Fitting a helical minibinder to a Crp-family transcription regulator

The chemical problem at this site is to cover a long, greasy surface while getting along with the charges around it. The target, a Crp-family helix-turn-helix transcription regulator from Carnobacteriaceae, presents aromatic and aliphatic side chains bordered by both acidic and basic ones. The binder is a 64-residue miniprotein that lays two helices against them.

Target sequence: MSKSIQLFDGMTDEQVQTILSKLPSRKYKKNHMLIFEDDPIEKIYIIKSGMLKVYRMYEGKELILGFVKKHEVLGEIELFSDGNALSSVEVIEDGEIYYLSQADFTTLLYENKALLKNIFRIYNQRFKALNRQIQNLTFHSVHTRVCRTLLDFIENSETSTDLIIQHTNQSTIASIIGATRESVSKTFKDLQDEKIIALESKKIRILNLSKLEAYANI

Starting binder: DFLRKIIKELAKSAEKLIEIYREPGDENIEKKVELLIQEIELAISNAGLYGDEDLSEILERIRR

The structures and binding effects here are a model's presumably reasonable guesses, and none is a measurement. Each step mutates the best design so far and is compared with it.

Step 1 is E9K/K32E. In the binder's first helix, Glu9 rests on the target's Leu86, and in its second, Lys32 lies against the target's Lys117 and Phe120. This variant is predicted to outperform the starting design, and both mutations are carried forward. Lys9 keeps the Leu86 contact, forms a salt bridge with target Asp82 and hydrogen bonds to the backbone of Asn84. Glu32 pairs with target Arg121 and hydrogen bonds to Asn124. Each reversal plausibly suits the local charge better, though their shares can't be separated.

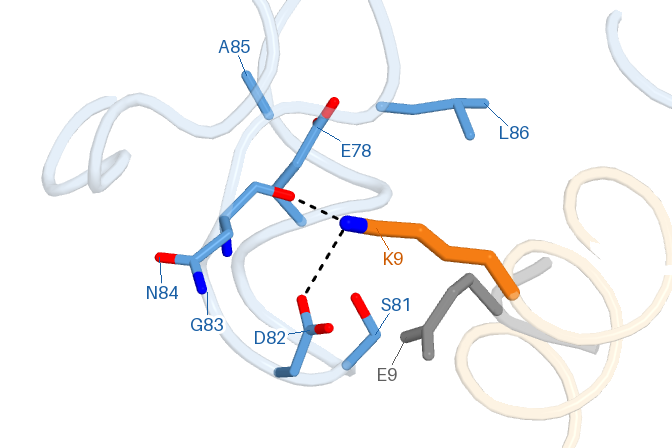
E9K near the target's Asp82, Asn84 and Leu86, with the old side chain gray, the new one orange and target residues blue. Each close-up shows one of several predicted models, with close polar atoms joined by dashes; some don't hold up in repeat predictions, and the text doesn't count them.

Step 2 is K12R/L36Y. Binder Lys12 only grazes target Phe80, while Leu36, in the second helix, sits among the target's Phe120, Tyr123, Asn124 and Phe127. The predicted hold on the target becomes far looser, so the pair is dropped. Arg12 stays peripheral and Tyr36 keeps the same neighbors, but binder Ser13 loses its hydrogen bond to Tyr123. My guess is that the bulkier ring crowds this aromatic patch and shifts the binder.

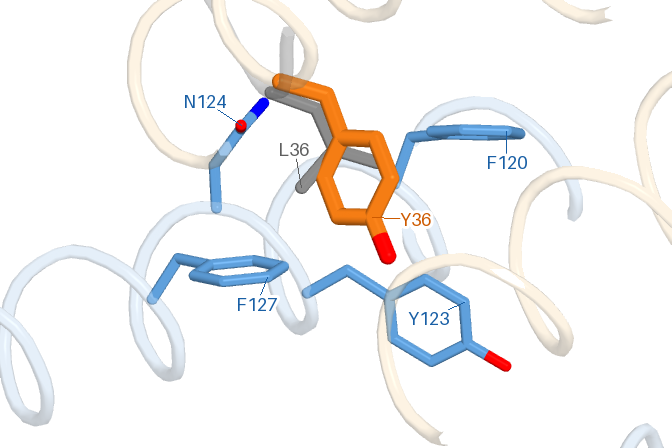
L36Y among the target's Phe120, Tyr123, Asn124 and Phe127.

Step 3, E23D/E39D, shortens two binder acids. Glu23 forms a salt bridge with target Lys113, and Glu39 lies along the target's Phe127 and Lys128 while hydrogen bonding to Asn131. Introducing the pair leaves predicted affinity about the same, and it isn't kept. Asp23 preserves the bridge, whereas Asp39 retains only a backbone hydrogen bond to Asn131. A new bridge from binder Asp26 to Lys113 may offset the loss.

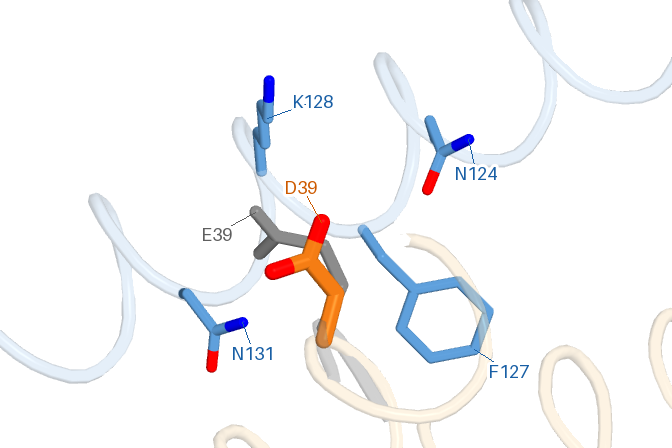
E39D beside the target's Phe127, Lys128 and Asn131.

Step 4 is I40L/N46V, both in the binder's second helix, where Ile40 touches target Phe127 and Asn46 touches target Ile134. The computed verdict is that binding worsens, so neither stays. Leu40 still meets Phe127, and Val46 adds the target's Gln135, Thr138 and Phe139. However, binder Ala14 and Ala43 lose touch with Tyr123 and Phe127, respectively. The new contacts at the end may come at the expense of the central fit.

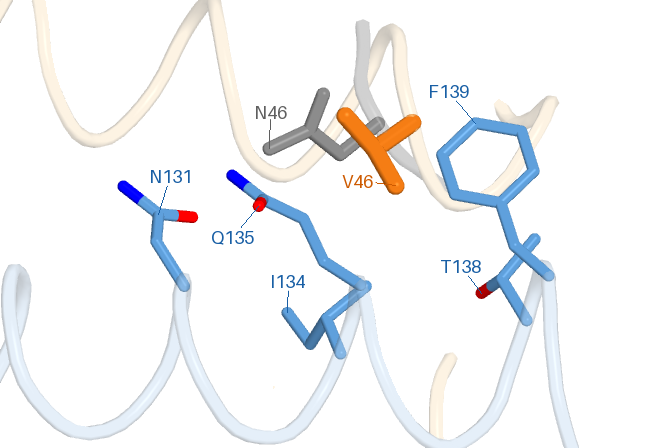
N46V near the target's Ile134, Gln135, Thr138 and Phe139.

Step 5 is K9Q/E39Q, removing charge from binder Lys9, the partner of target Asp82, and from Glu39, which lies by the target's Phe127, Lys128 and Asn131. Predicted binding parallels the best design so far, which stays in place. Gln9 trades the salt bridge for a hydrogen bond to target Ser81, and Gln39 reproduces the glutamate's contacts. Neutral hydrogen bonding seems an adequate substitute at these positions.

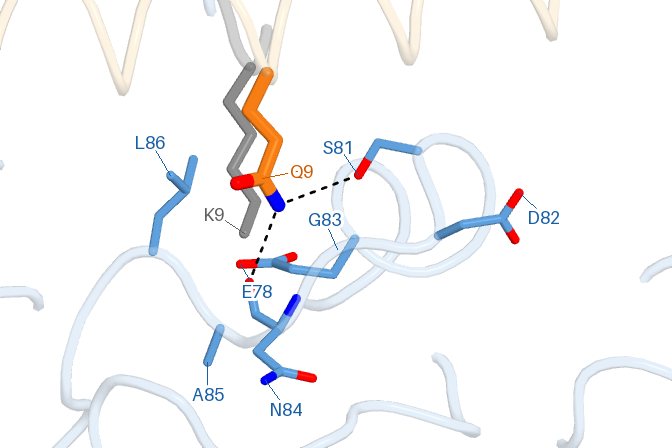
K9Q beside the target's Ser81, Asp82, Asn84 and Leu86.

Step 6 is K9E/E32A. Binder Lys9 again starts out paired with target Asp82, and Glu32 engages the target's Phe120, Arg121 and Asn124. The modelled effect is a looser hold, and the mutations are discarded. Glu9 puts a negative charge near Asp82, while Ala32 touches only Phe120. Repulsion and lost polar contacts could both contribute. Since glutamine was tolerated at position 9, avoiding an acid there may matter more than supplying a base.

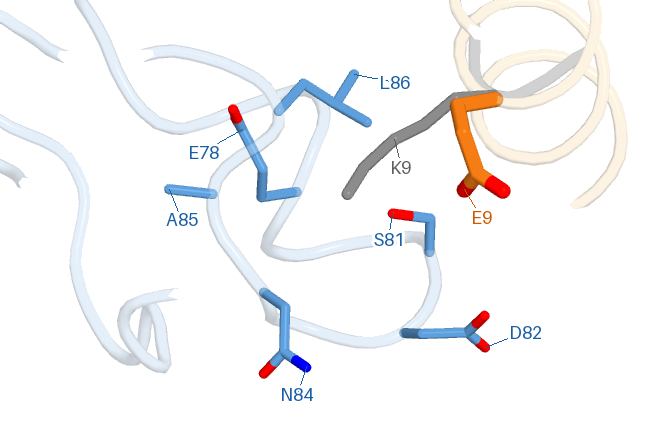
K9E near the target's Asp82, Asn84 and Leu86.

Step 7 is K16R/P24L, in the later part of the binder's first helix. Lys16 leans on target Phe80, and Pro24 has no consistent partner. Introducing these raises predicted affinity, and both are carried forward. Arg16 stays on Phe80, Leu24 reaches target Tyr110, and binder Glu32 gains a salt bridge to target Lys117. Leucine probably extends the hydrophobic interface and may suit the helix better than proline, but neither mutation is tested alone.

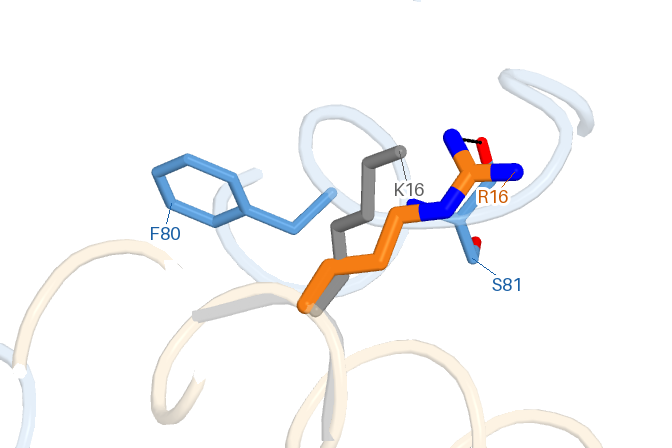
K16R next to the target's Phe80 and Ser81.

Step 8 is L36F/E39Q. Binder Leu36 nestles among the target's Phe120, Tyr123 and Phe127, with Glu39 a turn along beside Lys128 and Asn131. The predicted verdict is much worse binding, so the pair is set aside. Phe36 loses Phe120, while Gln39 keeps the glutamate's contacts. Gln39 appeared harmless in step 5, which points to Phe36. With step 2, this suggests that an aromatic ring fits poorly here, with or without a hydroxyl.

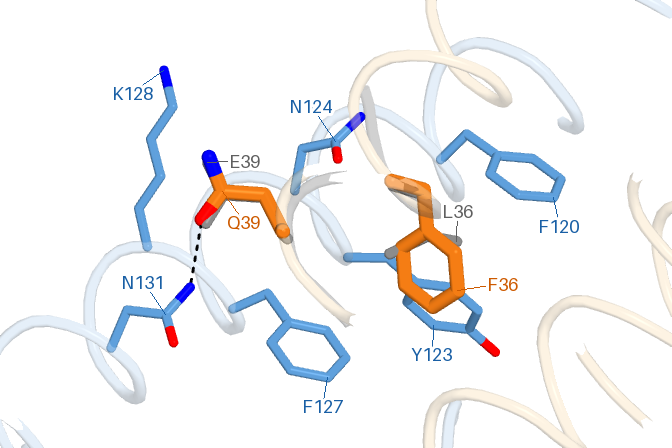
L36F/E39Q against the target's Phe120, Tyr123, Phe127 and Asn131.

Step 9 is L17F/I29V. Leu17, in the binder's first helix, contacts the target's Phe80, Ile119, Phe120 and Tyr123. Ile29, in the connecting loop, covers the target's Leu116, Lys117 and Phe120. The variant is predicted to underperform the best design so far and isn't kept. Phe17 adds Leu116, but Val29 has no lasting contact with the target. Valine may be too short, though crowding by the new ring is also possible.

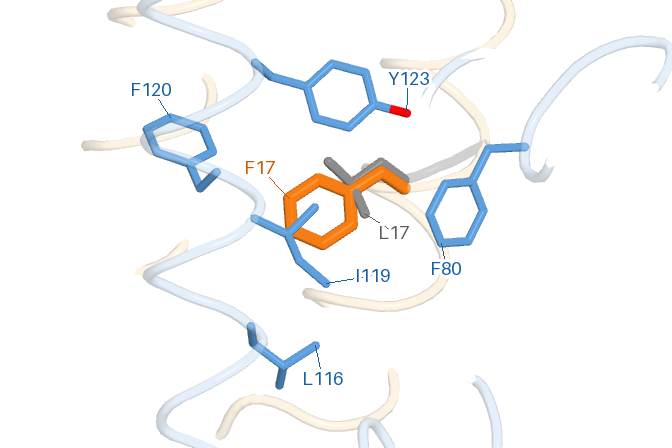
L17F among the target's Phe80, Leu116, Ile119, Phe120 and Tyr123.

Step 10, I29L/L49Y, changes two binder loop residues. Ile29 lies on the target's Leu116, Lys117 and Phe120, while Leu49 makes no regular contact. The predicted hold is neither tighter nor looser, so the design stays as it is. Leu29 keeps the same partners, and Tyr49 finds none. Leucine apparently supplies the reach that valine lacked.

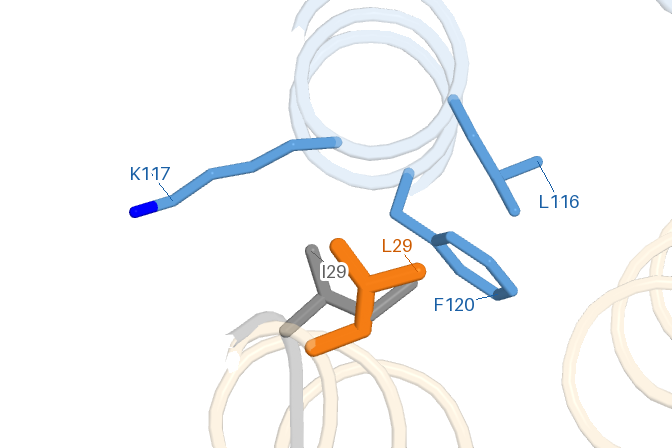
I29L against the target's Leu116, Lys117 and Phe120.

Step 11 is Y21W/L35E. Tyr21, in the binder's first helix, touches target Phe120, and Leu35, in the second, just brushes target Asn124. Introducing them keeps predicted affinity roughly level, and they aren't adopted. Trp21 adds target Leu116, while Glu35 settles against Asn124 and forms a salt bridge with target Lys128. The contacts don't explain why these additions bring no gain.

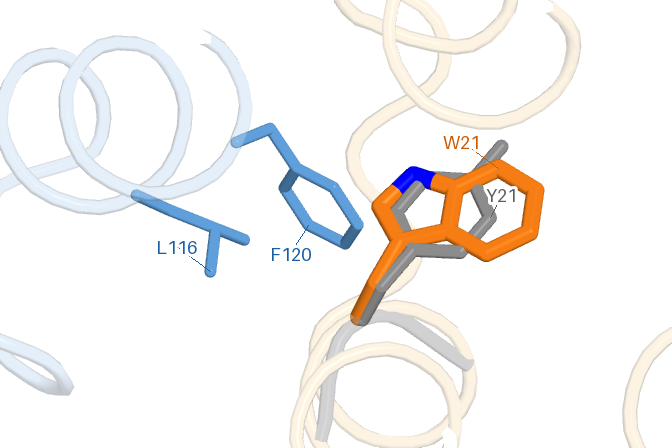
Y21W beside the target's Leu116 and Phe120.

Step 12 is L10D/I29Q. Binder Leu10 sits against the target's Ile77 and Phe127, and Ile29 against its Leu116, Lys117 and Phe120. The computed verdict is weaker binding, and both are dropped. Asp10 and Gln29 keep those neighbors, but binder Lys9 loses its bridge to target Asp82. Polar groups on greasy surfaces give up water with little in return, a likely cost especially for the charged aspartate.

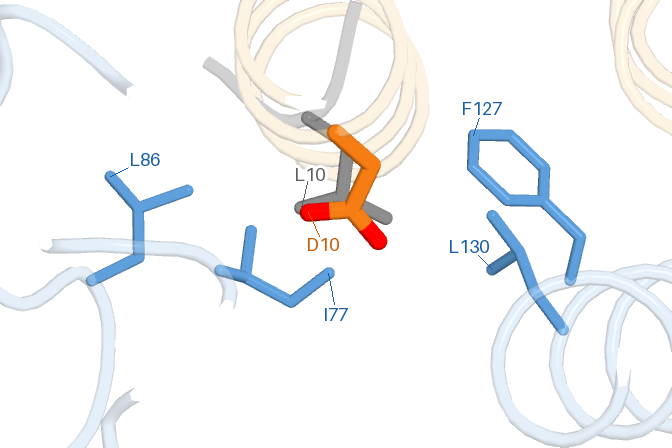
L10D near the target's Ile77, Leu86, Phe127 and Leu130.

Step 13 is K5W/A14Y, in the binder's first helix. Lys5 sits near the like charge of target Arg56, and Ala14 is tucked against target Tyr123. This variant is predicted to fall far short of the best design so far and is discarded. Trp5 lies on the target's Arg56 and Leu86, while binder Ile6 loses Arg56 and Leu130. Tyr14 meets Phe120 instead of Tyr123. Either ring could be displacing the helix, outweighing any relief from repulsion.

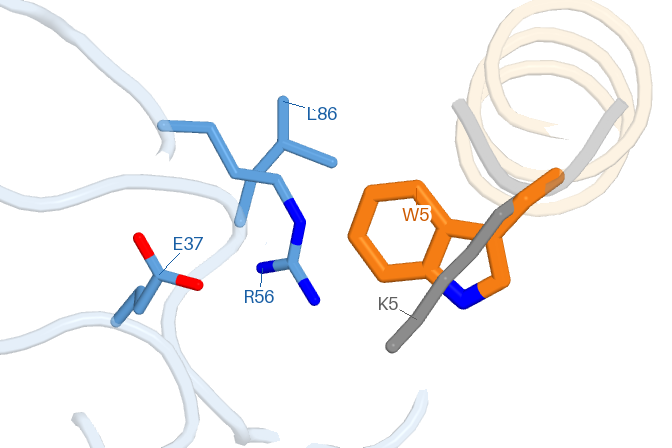
K5W beside the target's Glu37, Arg56 and Leu86.

Step 14 is I29L/I40A. Binder Ile29 covers the target's Leu116, Lys117 and Phe120, and Ile40 meets its Phe127. The modelled hold loosens, so the pair isn't kept. Both replacements retain their partners, but binder Ala14 loses target Tyr123, as it did in step 4. Since Leu29 was tolerated in step 10, Ala40 is the likelier cause. Isoleucine's particular shape may support the packing around Phe127.

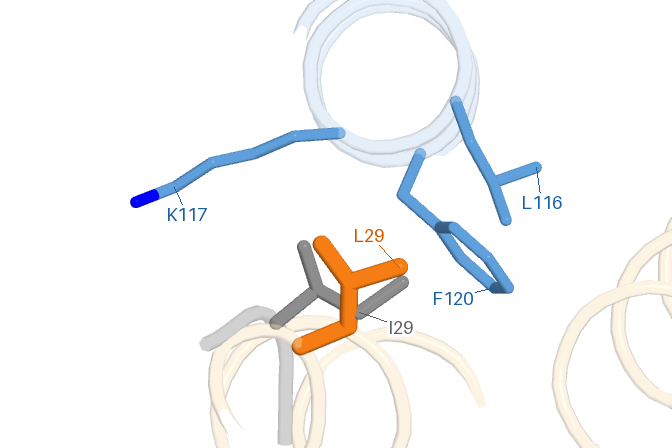
I29L near the target's Leu116, Lys117 and Phe120.

Step 15 is I20L/E32H. Ile20, in the binder's first helix, touches target Phe80, and Glu32 forms salt bridges with the target's Lys117 and Arg121. Introducing the pair leaves predicted affinity essentially unchanged, and it isn't adopted. Leu20 adds target Leu109. His32 gives up the bridges but still rests on both basic residues and keeps a backbone hydrogen bond to Asn124. Either the bridges are dispensable or the new packing compensates.

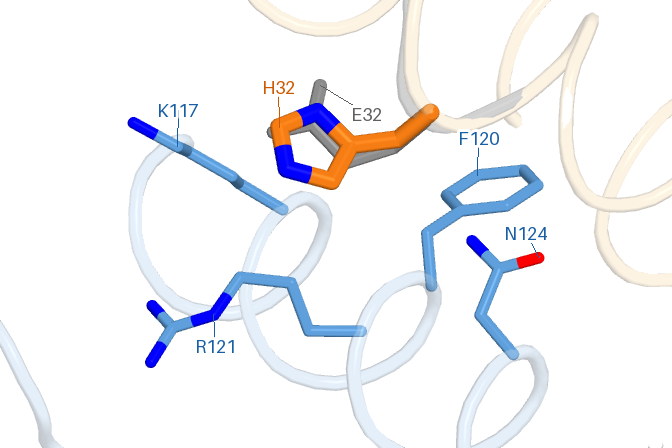
E32H beside the target's Lys117, Phe120, Arg121 and Asn124.

The best design overall is the one from step 7, carrying E9K/K16R/P24L/K32E. It is predicted to bind far better than the start, with a confidently modelled interface.

Final binder: DFLRKIIKKLAKSAERLIEIYRELGDENIEKEVELLIQEIELAISNAGLYGDEDLSEILERIRR

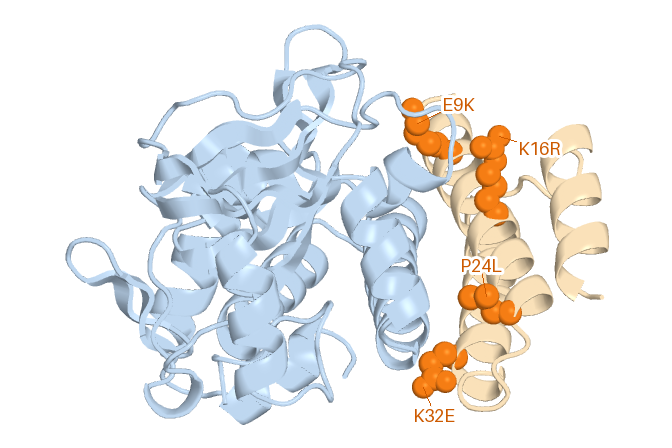
The final complex, with the target pale blue, the binder pale orange and side chains that differ from the start as orange spheres.

For this target, the predictions favor aliphatic side chains against the aromatic surface of Phe80, Phe120, Tyr123 and Phe127. In the binder, that means Leu10, Leu17, Leu36 and Ile40, a small Ala14, and isoleucine or leucine at 29. Ser13, never varied, hydrogen bonds to the target's Tyr123 and Ile77 backbone. Around that core, they favor lysine or glutamine at binder position 9 near target Asp82, glutamate or perhaps histidine at 32 near Lys117 and Arg121, and Arg16 together with Leu24, which reaches Tyr110. Position 39 accepts glutamate, glutamine or aspartate.

The predictions argue most strongly against aromatic rings at binder position 36, and at 5 and 14 together. They also caution against an acid at 9, polar residues at 10 and 29, and shortening 29 or 40, although all of this comes from paired mutations. Extra contacts alone don't reliably improve predicted binding, so the designs favored are those that add to the edges while preserving the central fit.